# Reshaping a Helical Minibinder Against the Loops of Plastocyanin

The target is bacterial plastocyanin, a small copper protein that carries electrons. The binder is a 64-residue minibinder.

Target, plastocyanin: MKPDKKTGLALTLLAALAAPLPAPAAAPAQVTVSIAGFAYGPAGLTVRPGTEVTWINHDQVPHTVTSRTGKPLASPALDTDDRYSHTFTQAGDFEYYCTVHPFMSGVVHVRQ

Starting binder: SEKEEALEIAKEELNKLEAEVMRRVTERLRRAGASRRIILRVQELIIKIFEYLREEVKEAILNA

Predicted structure:
Amino acid sequence: MKPDKKTGLALTLLAALAAPLPAPAAAPAQVTVSIAGFAYGPAGLTVRPGTEVTWINHDQVPHTVTSRTGKPLASPALDTDDRYSHTFTQAGDFEYYCTVHPFMSGVVHVRQ
Amino acid sequence: SEKEEALEIAKEELNKLEAEVMRRVTERLRRAGASRRIILRVQELIIKIFEYLREEVKEAILNA
């Protein structure tokens, strides 16, 4: 028995309507690092490329987020509740410190 | 190596100790009404003392 053209056409239209929708785009990854007690919390952080990292100073004294190699991190002095953000686009290890308190150190590991 | 591990342990512990000293001294001076200038001068001294201490500890480990 051959399926008639009406039955074949209905199946075709139903298959087109049942096609999977594209997955919603993932929200950009965002991570917060707290600066408190003369420390970065966490001091070691692992993220994927495309992650925005935001540092927030909770101390009553100023701090910076400054790359040891000069880039890409170059915050101004961050007073209490000030924020500094950077989006990491390249894989690698990005060491940083506070220019006011050089014993304060951290690292962002950017991994696929 | 044993020396590389000892250097890393010493660095981590000295950084923790400096943060604790800095936090305690800064808070006590602030509560006592010390000026911003005095607090900054004391913080600078603490940084210099710990810079010296790190070099002495590193030398002791490397020369053991």
């Amino acid at each position: 028995m051959k399926p008639d053209k009406k039955t074949g056409l209905a199946l075709t239209l139903l298959a087109a309507l049942a096609a999977p929708l594209p997955a919603p785009a993932a929200a950009p990854a965002q991570v917060t690092v707290s600066i408190a007690g003369f420390a970065y919390g966490p001091a070691g952080l692992t993220v994927r490329p495309g992650t925005e990292v935001t540092w927030i100073n909770h101390d009553q004294v100023p701090h910076t987020v400054t790359s040891r190699t000069g880039k890409p991190l170059a915050s101004p002095a961050l007073d209490t509740d000030d924020r500094y953000s950077h989006t990491f686009t390249q894989a690698g290890d990005f060491e940083y410190y506070c220019t006011v308190h050089p014993f304060m150190s951290g690292v962002v590991h950017v991994r696929q | 190596s044993e020396k590389e591990e000892a250097l890393e342990i010493a660095k981590e512990e000295l950084n923790k100790l400096e943060a604790e000293v800095m936090r305690r001294v800064t808070e006590r001076l602030r509560r006592a009404g010390a000026s911003r200038r005095i607090i900054l001068r004391v913080q600078e001294l603490i940084i210099k003392i710990f810079e010296y201490l790190r070099e002495e500890v590193k030398e002791a480990i490397l020369n053991a």

What is called binding here is a computed prediction, as are all the structures; none of it has been measured, and whether any of these designs really binds is unknown.

The site is built from target loops. Phe38 and Phe103 offer aromatic surface, with Gly37 beside Phe38. His101 and Pro102 lie next to Phe103 in the chain, Gln60, Val61 and Pro62 form another stretch, and Asp79 supplies a negative charge. In the starting binder, helix 1 places Glu18, Ala19 and Met22 against Phe103, with Met22 and Arg23 also on Phe38. Helix 2 places Ile47 on His101. Each design below is compared with the parent, the best binder so far.

## Helix 2 beside Val61 and His101

The Q43N variant of the binder is predicted to gain affinity, and it becomes the parent. Position 43 is on helix 2, where Gln43 makes only light contact with the target's Phe38, Val61 and His101. Asn43 touches the same three just as lightly. The differences are nearby: the binder's Arg36 forms a salt bridge with Asp79 and Leu40 rests on Val61, while Arg23 lets go of Phe38. The shorter side chain may let its neighbors settle closer.

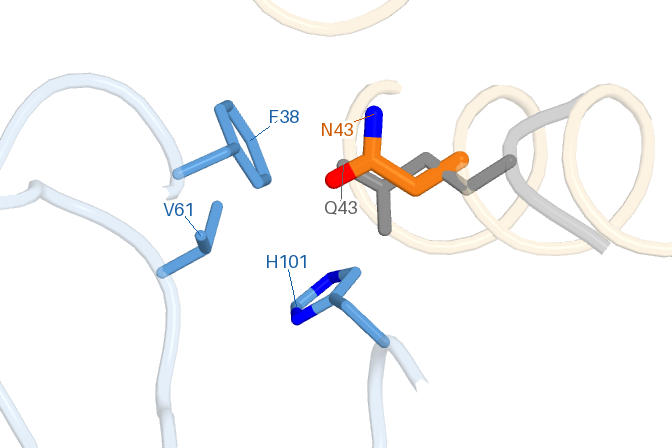
Q43N in close-up near Phe38, Val61 and His101 of the target, with the old side chain gray, the new one orange and target residues blue. In every panel, a dashed line is a polar contact in that particular model; the text follows the consensus of the predictions, so the two can differ.

## Helix 1 across the two phenylalanines

Carrying M22A, the complex with the target is predicted to be far less stable than the parent, which stays in place. Met22, on helix 1, lies against both Phe38 and Phe103. The placement of Ala22 is too uncertain for its contacts to be read. Alanine is much smaller, so a likely reason is lost cover over the two rings.

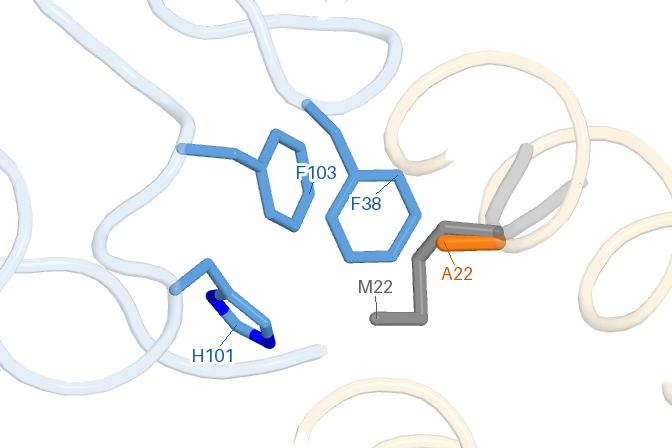
M22A, laid onto the earlier design's pose, near Phe38, His101 and Phe103.

There is reason to expect that E18A/M22A/R54I makes binding to the target weaker, so the parent is again kept. Glu18 and Met22 both press on Phe103 before the change; afterwards Ala18 only grazes it and Ala22 reaches Phe38 alone. On helix 2, Arg54 gives up a light touch on Phe103, and Ile54 finds no steady partner. Ala19 and Arg23 gain Phe38, though Arg23 loses Gly37. Thr26 moves from Phe38 to Val61, which Leu40 leaves. Thinner cover on Phe103 may explain the loss, but the three substitutions cannot be separated here.

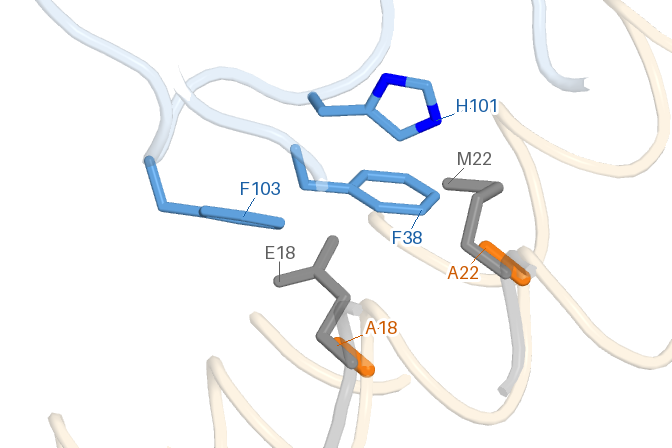
M22A and E18A, with the old binder laid onto the new pose, near Phe38, His101 and Phe103.

## Helix 2 along Asp79 and Pro62

As a result of R36G, affinity is predicted to decrease, and the substitution is dropped. Arg36 sits on helix 2, where its positive charge pairs with the negative charge of the target's Asp79. Gly36 has no confidently predicted position, but glycine has no side chain with which to form that salt bridge. Losing the charge pair is the probable cause.

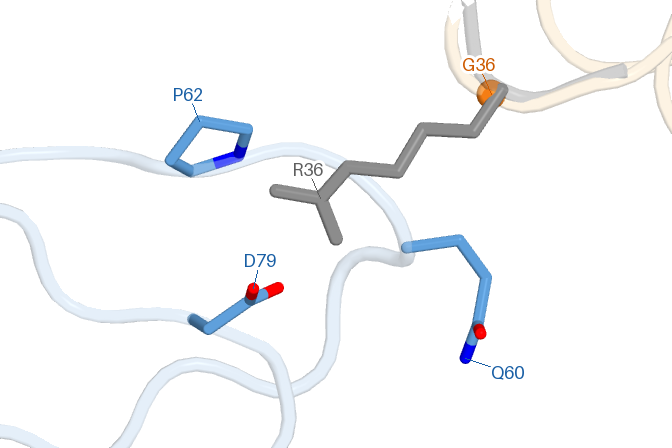
R36G, laid onto the earlier design's pose, near Gln60, Pro62 and Asp79.

The L40M variant of the binder is predicted to gain affinity, and Met40 is carried forward. Leu40 already lies against Val61 and Pro62 from helix 2, and Met40 keeps both contacts. Around it, Met22 now reaches His101, the side chain of Arg36 hydrogen-bonds to the backbone of Gln60, and Asn43 hydrogen-bonds to His101. Methionine is more flexible than leucine, which may help the surrounding residues find these partners.

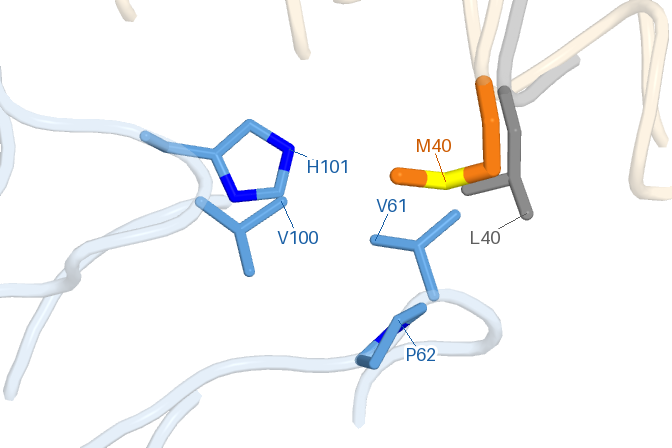
L40M near Val61, Pro62, Val100 and His101.

## The Gln60 end of helix 1

Carrying R30I, the complex with the target is predicted to be more stable than the parent, and Ile30 joins the new one. Position 30 is toward the end of helix 1, and both the old arginine and the new isoleucine pack against the target's Gln60. With the contact partner unchanged, the side chain's form is the likelier difference: a compact, branched residue may suit this spot better than a long, flexible one.

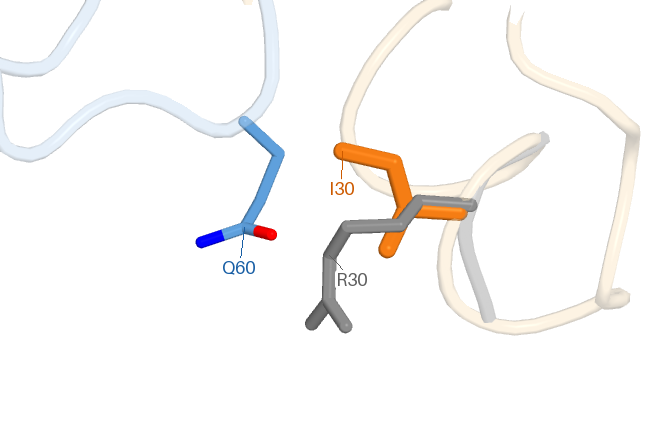
R30I beside Gln60.

## Around Phe103 and His101

There is reason to expect that E18A, made alone this time, makes binding to the target weaker; Glu18 therefore remains. Both Glu18 and Ala18 pack on Phe103, so the contact persists in kind. Alanine has less surface to offer, and poorer cover of the ring is a plausible reason, though the listed contacts do not prove it.

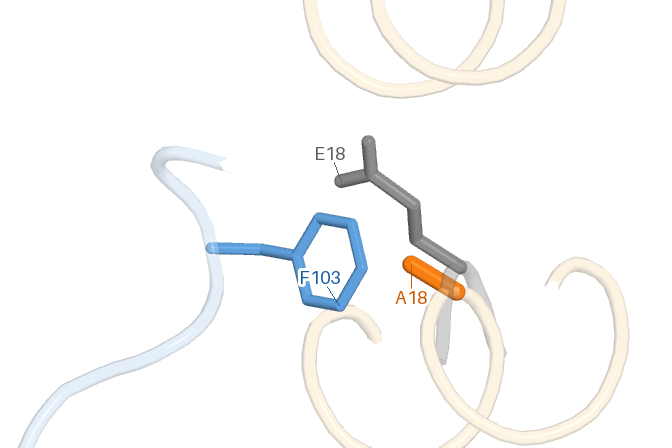
E18A beside Phe103.

As a result of M22A, tried in the updated parent, affinity is predicted to decrease sharply, and Met22 is retained. Met22 now spans Phe38, His101 and Phe103, one more residue than when this substitution was first made. Ala22 again has no reliable position. The short side chain probably cannot span what methionine does.

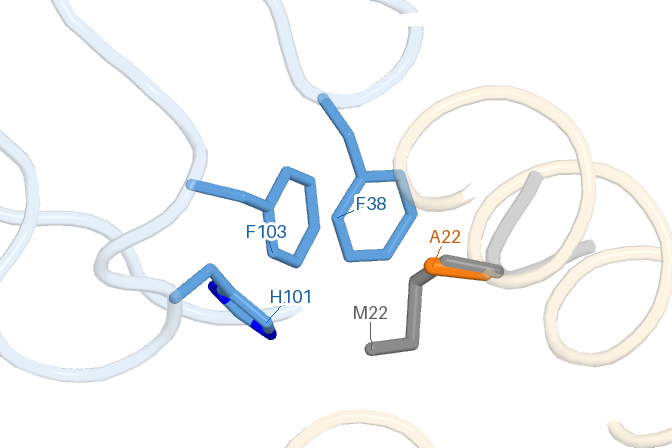
M22A near Phe38, His101 and Phe103.

The E18A/M22A/I47V variant of the binder is predicted to gain affinity, and all three substitutions enter the parent. Ala18 stays on Phe103, while Ala22 keeps Phe38 but gives up His101 and Phe103. On helix 2, Ile47 packs on His101 and Pro102; Val47 holds both and adds Phe103. Asn15 also gains Phe103, and Asn43 sits more firmly on Phe38. These contacts may make up for what the alanines give away. E18A and M22A each lose alone in this same parent, and I47V is never tested alone, so the gain may come from Val47 or from the combination.

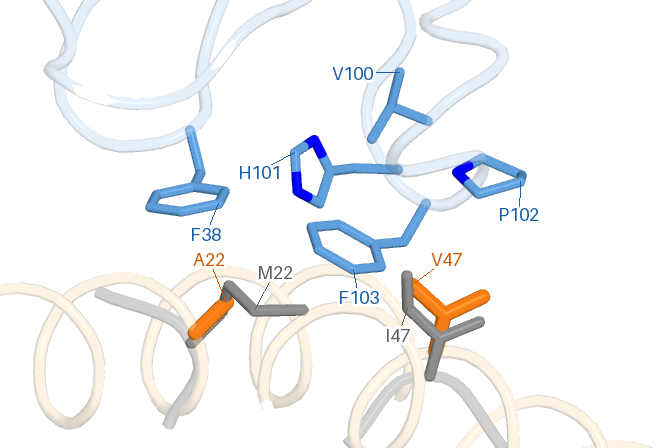
I47V and M22A near Phe38, Val100, His101, Pro102 and Phe103.

## Binder positions away from the target

Carrying K16E, the complex with the target is predicted to be far less stable than the parent, so Lys16 stays. This helix 1 residue has no steady contact with the target, and Glu16 cannot be placed with confidence. The substitution reverses a charge, but the contacts do not show why that matters so much.

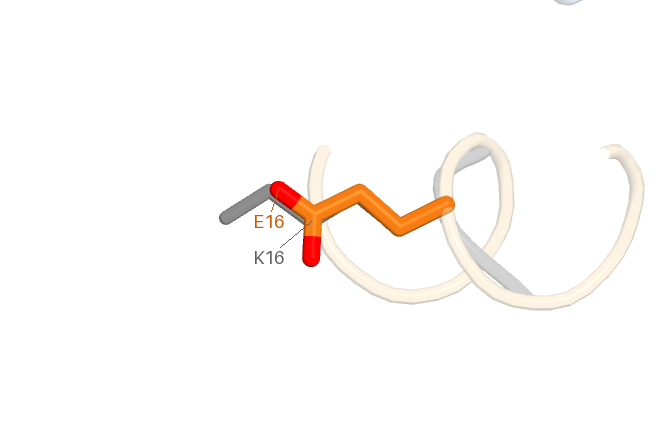
K16E, with no target residue close enough to be drawn.

There is reason to expect that L45R makes binding to the target much weaker, and the parent is unchanged. Leu45 is on helix 2 without a steady target contact, and the pose of Arg45 is unclear. Leucine may instead help hold the binder's helices together, a role that a charged side chain would fill poorly.

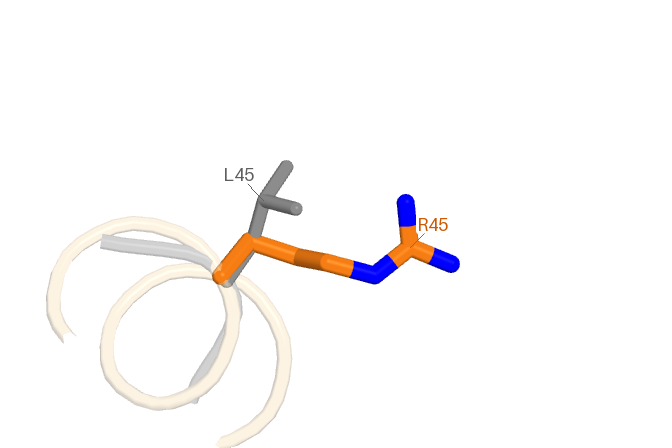
L45R, with no target residue close enough to be drawn.

## Helix 2 from His101 to Asp79

As a result of N43Y, affinity is predicted to fall steeply, and Asn43 is kept. By now Asn43 packs on Phe38 and His101 and hydrogen-bonds to His101. No trustworthy position emerges for Tyr43. Tyrosine is far bulkier than asparagine, so crowding is a reasonable suspicion.

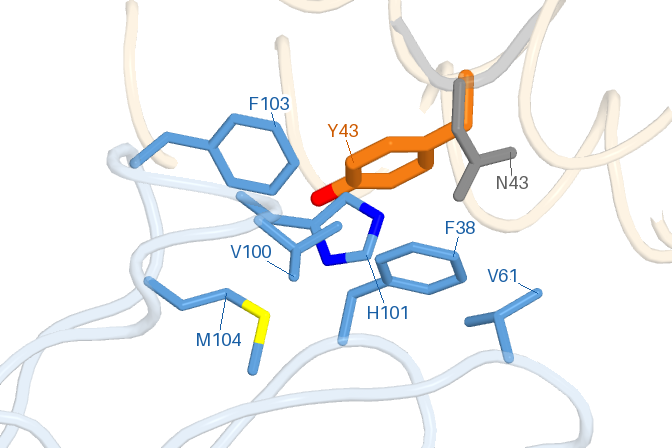
N43Y, laid onto the earlier design's pose, near Phe38, Val61, Val100, His101, Phe103 and Met104.

The R36N variant of the binder is predicted to lose much of its affinity, leaving Arg36 in the parent. Arg36 still holds its salt bridge with Asp79. Asn36 is not placed with confidence, but asparagine is neutral and cannot form that bridge. As with glycine here, the missing charge is the likely problem.

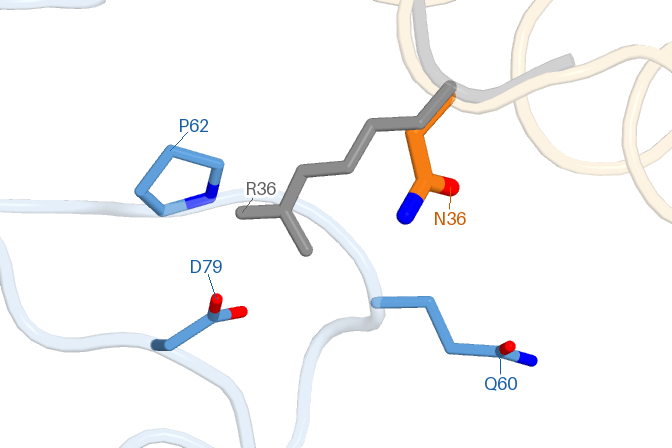
R36N, laid onto the earlier design's pose, near Gln60, Pro62 and Asp79.

## Helix 1 away from the site, and helix 2 at Val61

Carrying K16E/E27D/R31E, the complex with the target is predicted to be far less stable than the parent, which is kept. All three positions are on helix 1, and none has a steady target contact before or after. K16E alone already brings a large predicted loss in this parent, so it may be enough to account for the result; the other two are not tested separately.

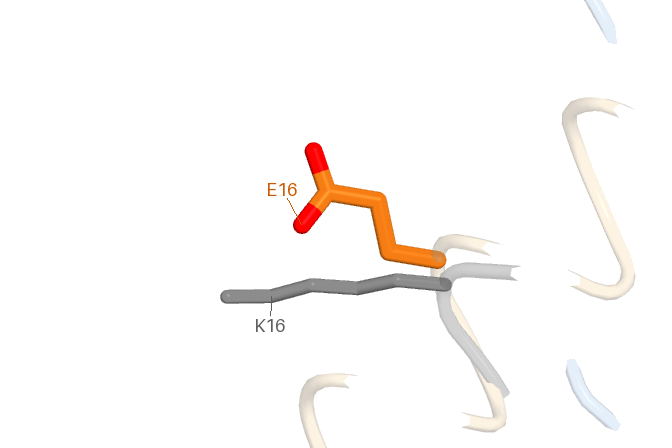
K16E from this design, with no target residue close enough to be drawn.

There is reason to expect that I39V makes binding to the target much weaker, so Ile39 remains. On helix 2, Ile39 only brushes Val61, and the slightly smaller Val39 does the same. The target contacts leave the size of this loss unexplained.

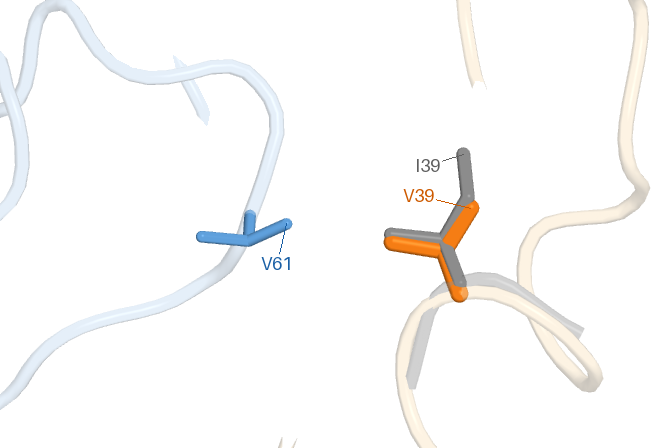
I39V beside Val61.

As a result of I39L, affinity is predicted to drop heavily, and Ile39 is kept once more. Leu39 packs on Val61 more fully than Ile39 does, yet the design fares no better for it. Perhaps the shape of isoleucine matters within the binder itself.

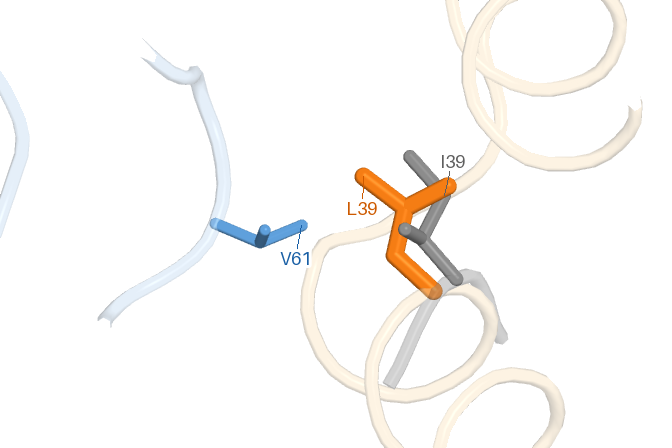
I39L beside Val61.

The N43L variant of the binder is predicted to lose much of its affinity, and Asn43 stays. Leu43 keeps Phe38 and picks up Val61, but gives up His101 along with the hydrogen bond. Leucine's side chain is nonpolar and cannot replace that bond, which probably counts for more than the added greasy contact.

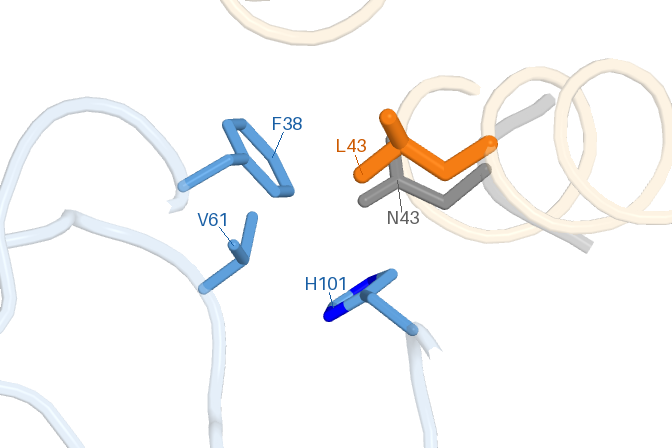
N43L near Phe38, Val61 and His101.

## Outlying positions and Gln60

Carrying K11R/I38E/Y52E, the complex with the target is predicted to be far less stable than the parent, and none of the three is adopted. Lys11 on helix 1 and Ile38 and Tyr52 on helix 2 all lack steady target contacts, and their replacements have no dependable pose. Two of the changes put negative charge where a largely nonpolar side chain had been, which may upset the binder's own packing, but the substitutions are not separated.

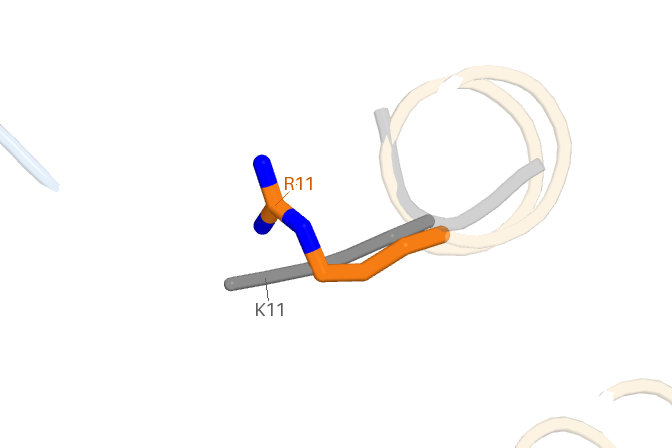
K11R, with no target residue close enough to be drawn.

There is reason to expect that I30M makes binding to the target much weaker, so Ile30 remains. Ile30 packs on Gln60; Met30 cannot be located reliably. Both are uncharged, so charge is not the issue. Methionine is long and flexible, like the original arginine, and the compact isoleucine may simply fit better.

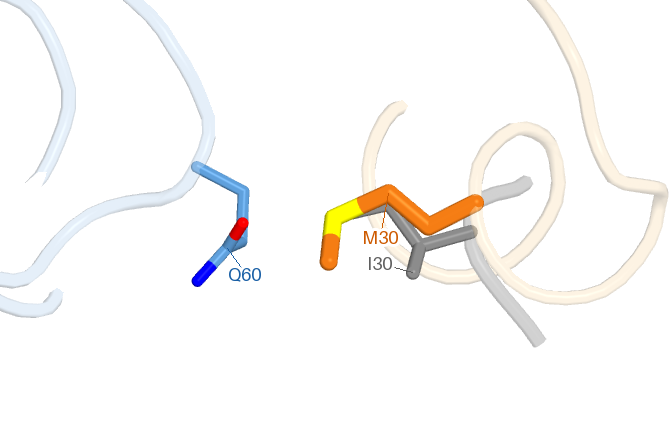
I30M beside Gln60.

## The finished design

The best design carries Q43N, L40M, R30I, E18A, M22A and I47V, and its predicted affinity is far better than that of the starting binder.

Final binder: SEKEEALEIAKEELNKLAAEVARRVTERLIRAGASRRIIMRVNELIVKIFEYLREEVKEAILNA

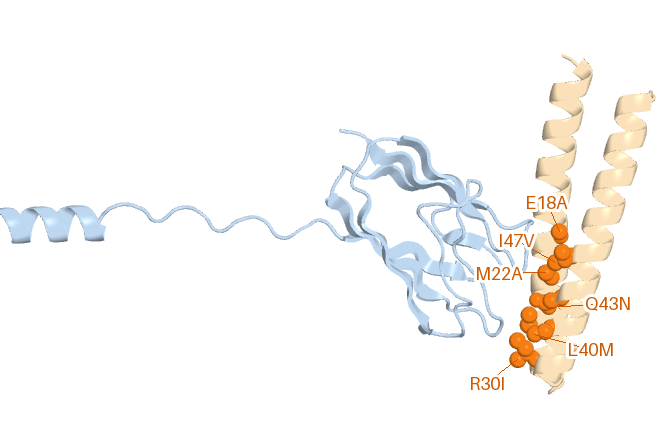
The whole final complex, with the target pale blue, the binder pale orange and the side chains that differ from the start shown as orange spheres.

## What this target wants from a binder

The predictions favor a helix 1 that lies along the two phenylalanines, with Asn15, Ala18 and Ala19 on Phe103, and Ala22, Arg23 and Thr26 on Phe38. The small residues at 18 and 22 come with a condition: each loses when introduced alone, and they succeed only together with Val47, which packs on His101, Pro102 and Phe103. At position 30, compact isoleucine is preferred to arginine or methionine against Gln60.

On helix 2, position 36 calls for a positive charge to meet Asp79; neither glycine nor asparagine serves. Position 40 favors a flexible, nonpolar methionine on Val61 and Pro62. Position 43 favors a small, polar asparagine that can hydrogen-bond to His101, over glutamine, tyrosine or leucine.

The predictions also advise caution away from the contacts. Even mild changes at Ile39 are costly, as are a negative charge at position 16 and a positive one at 45. Altering 11, 38 and 52 together is unfavorable too, though which change is to blame remains open.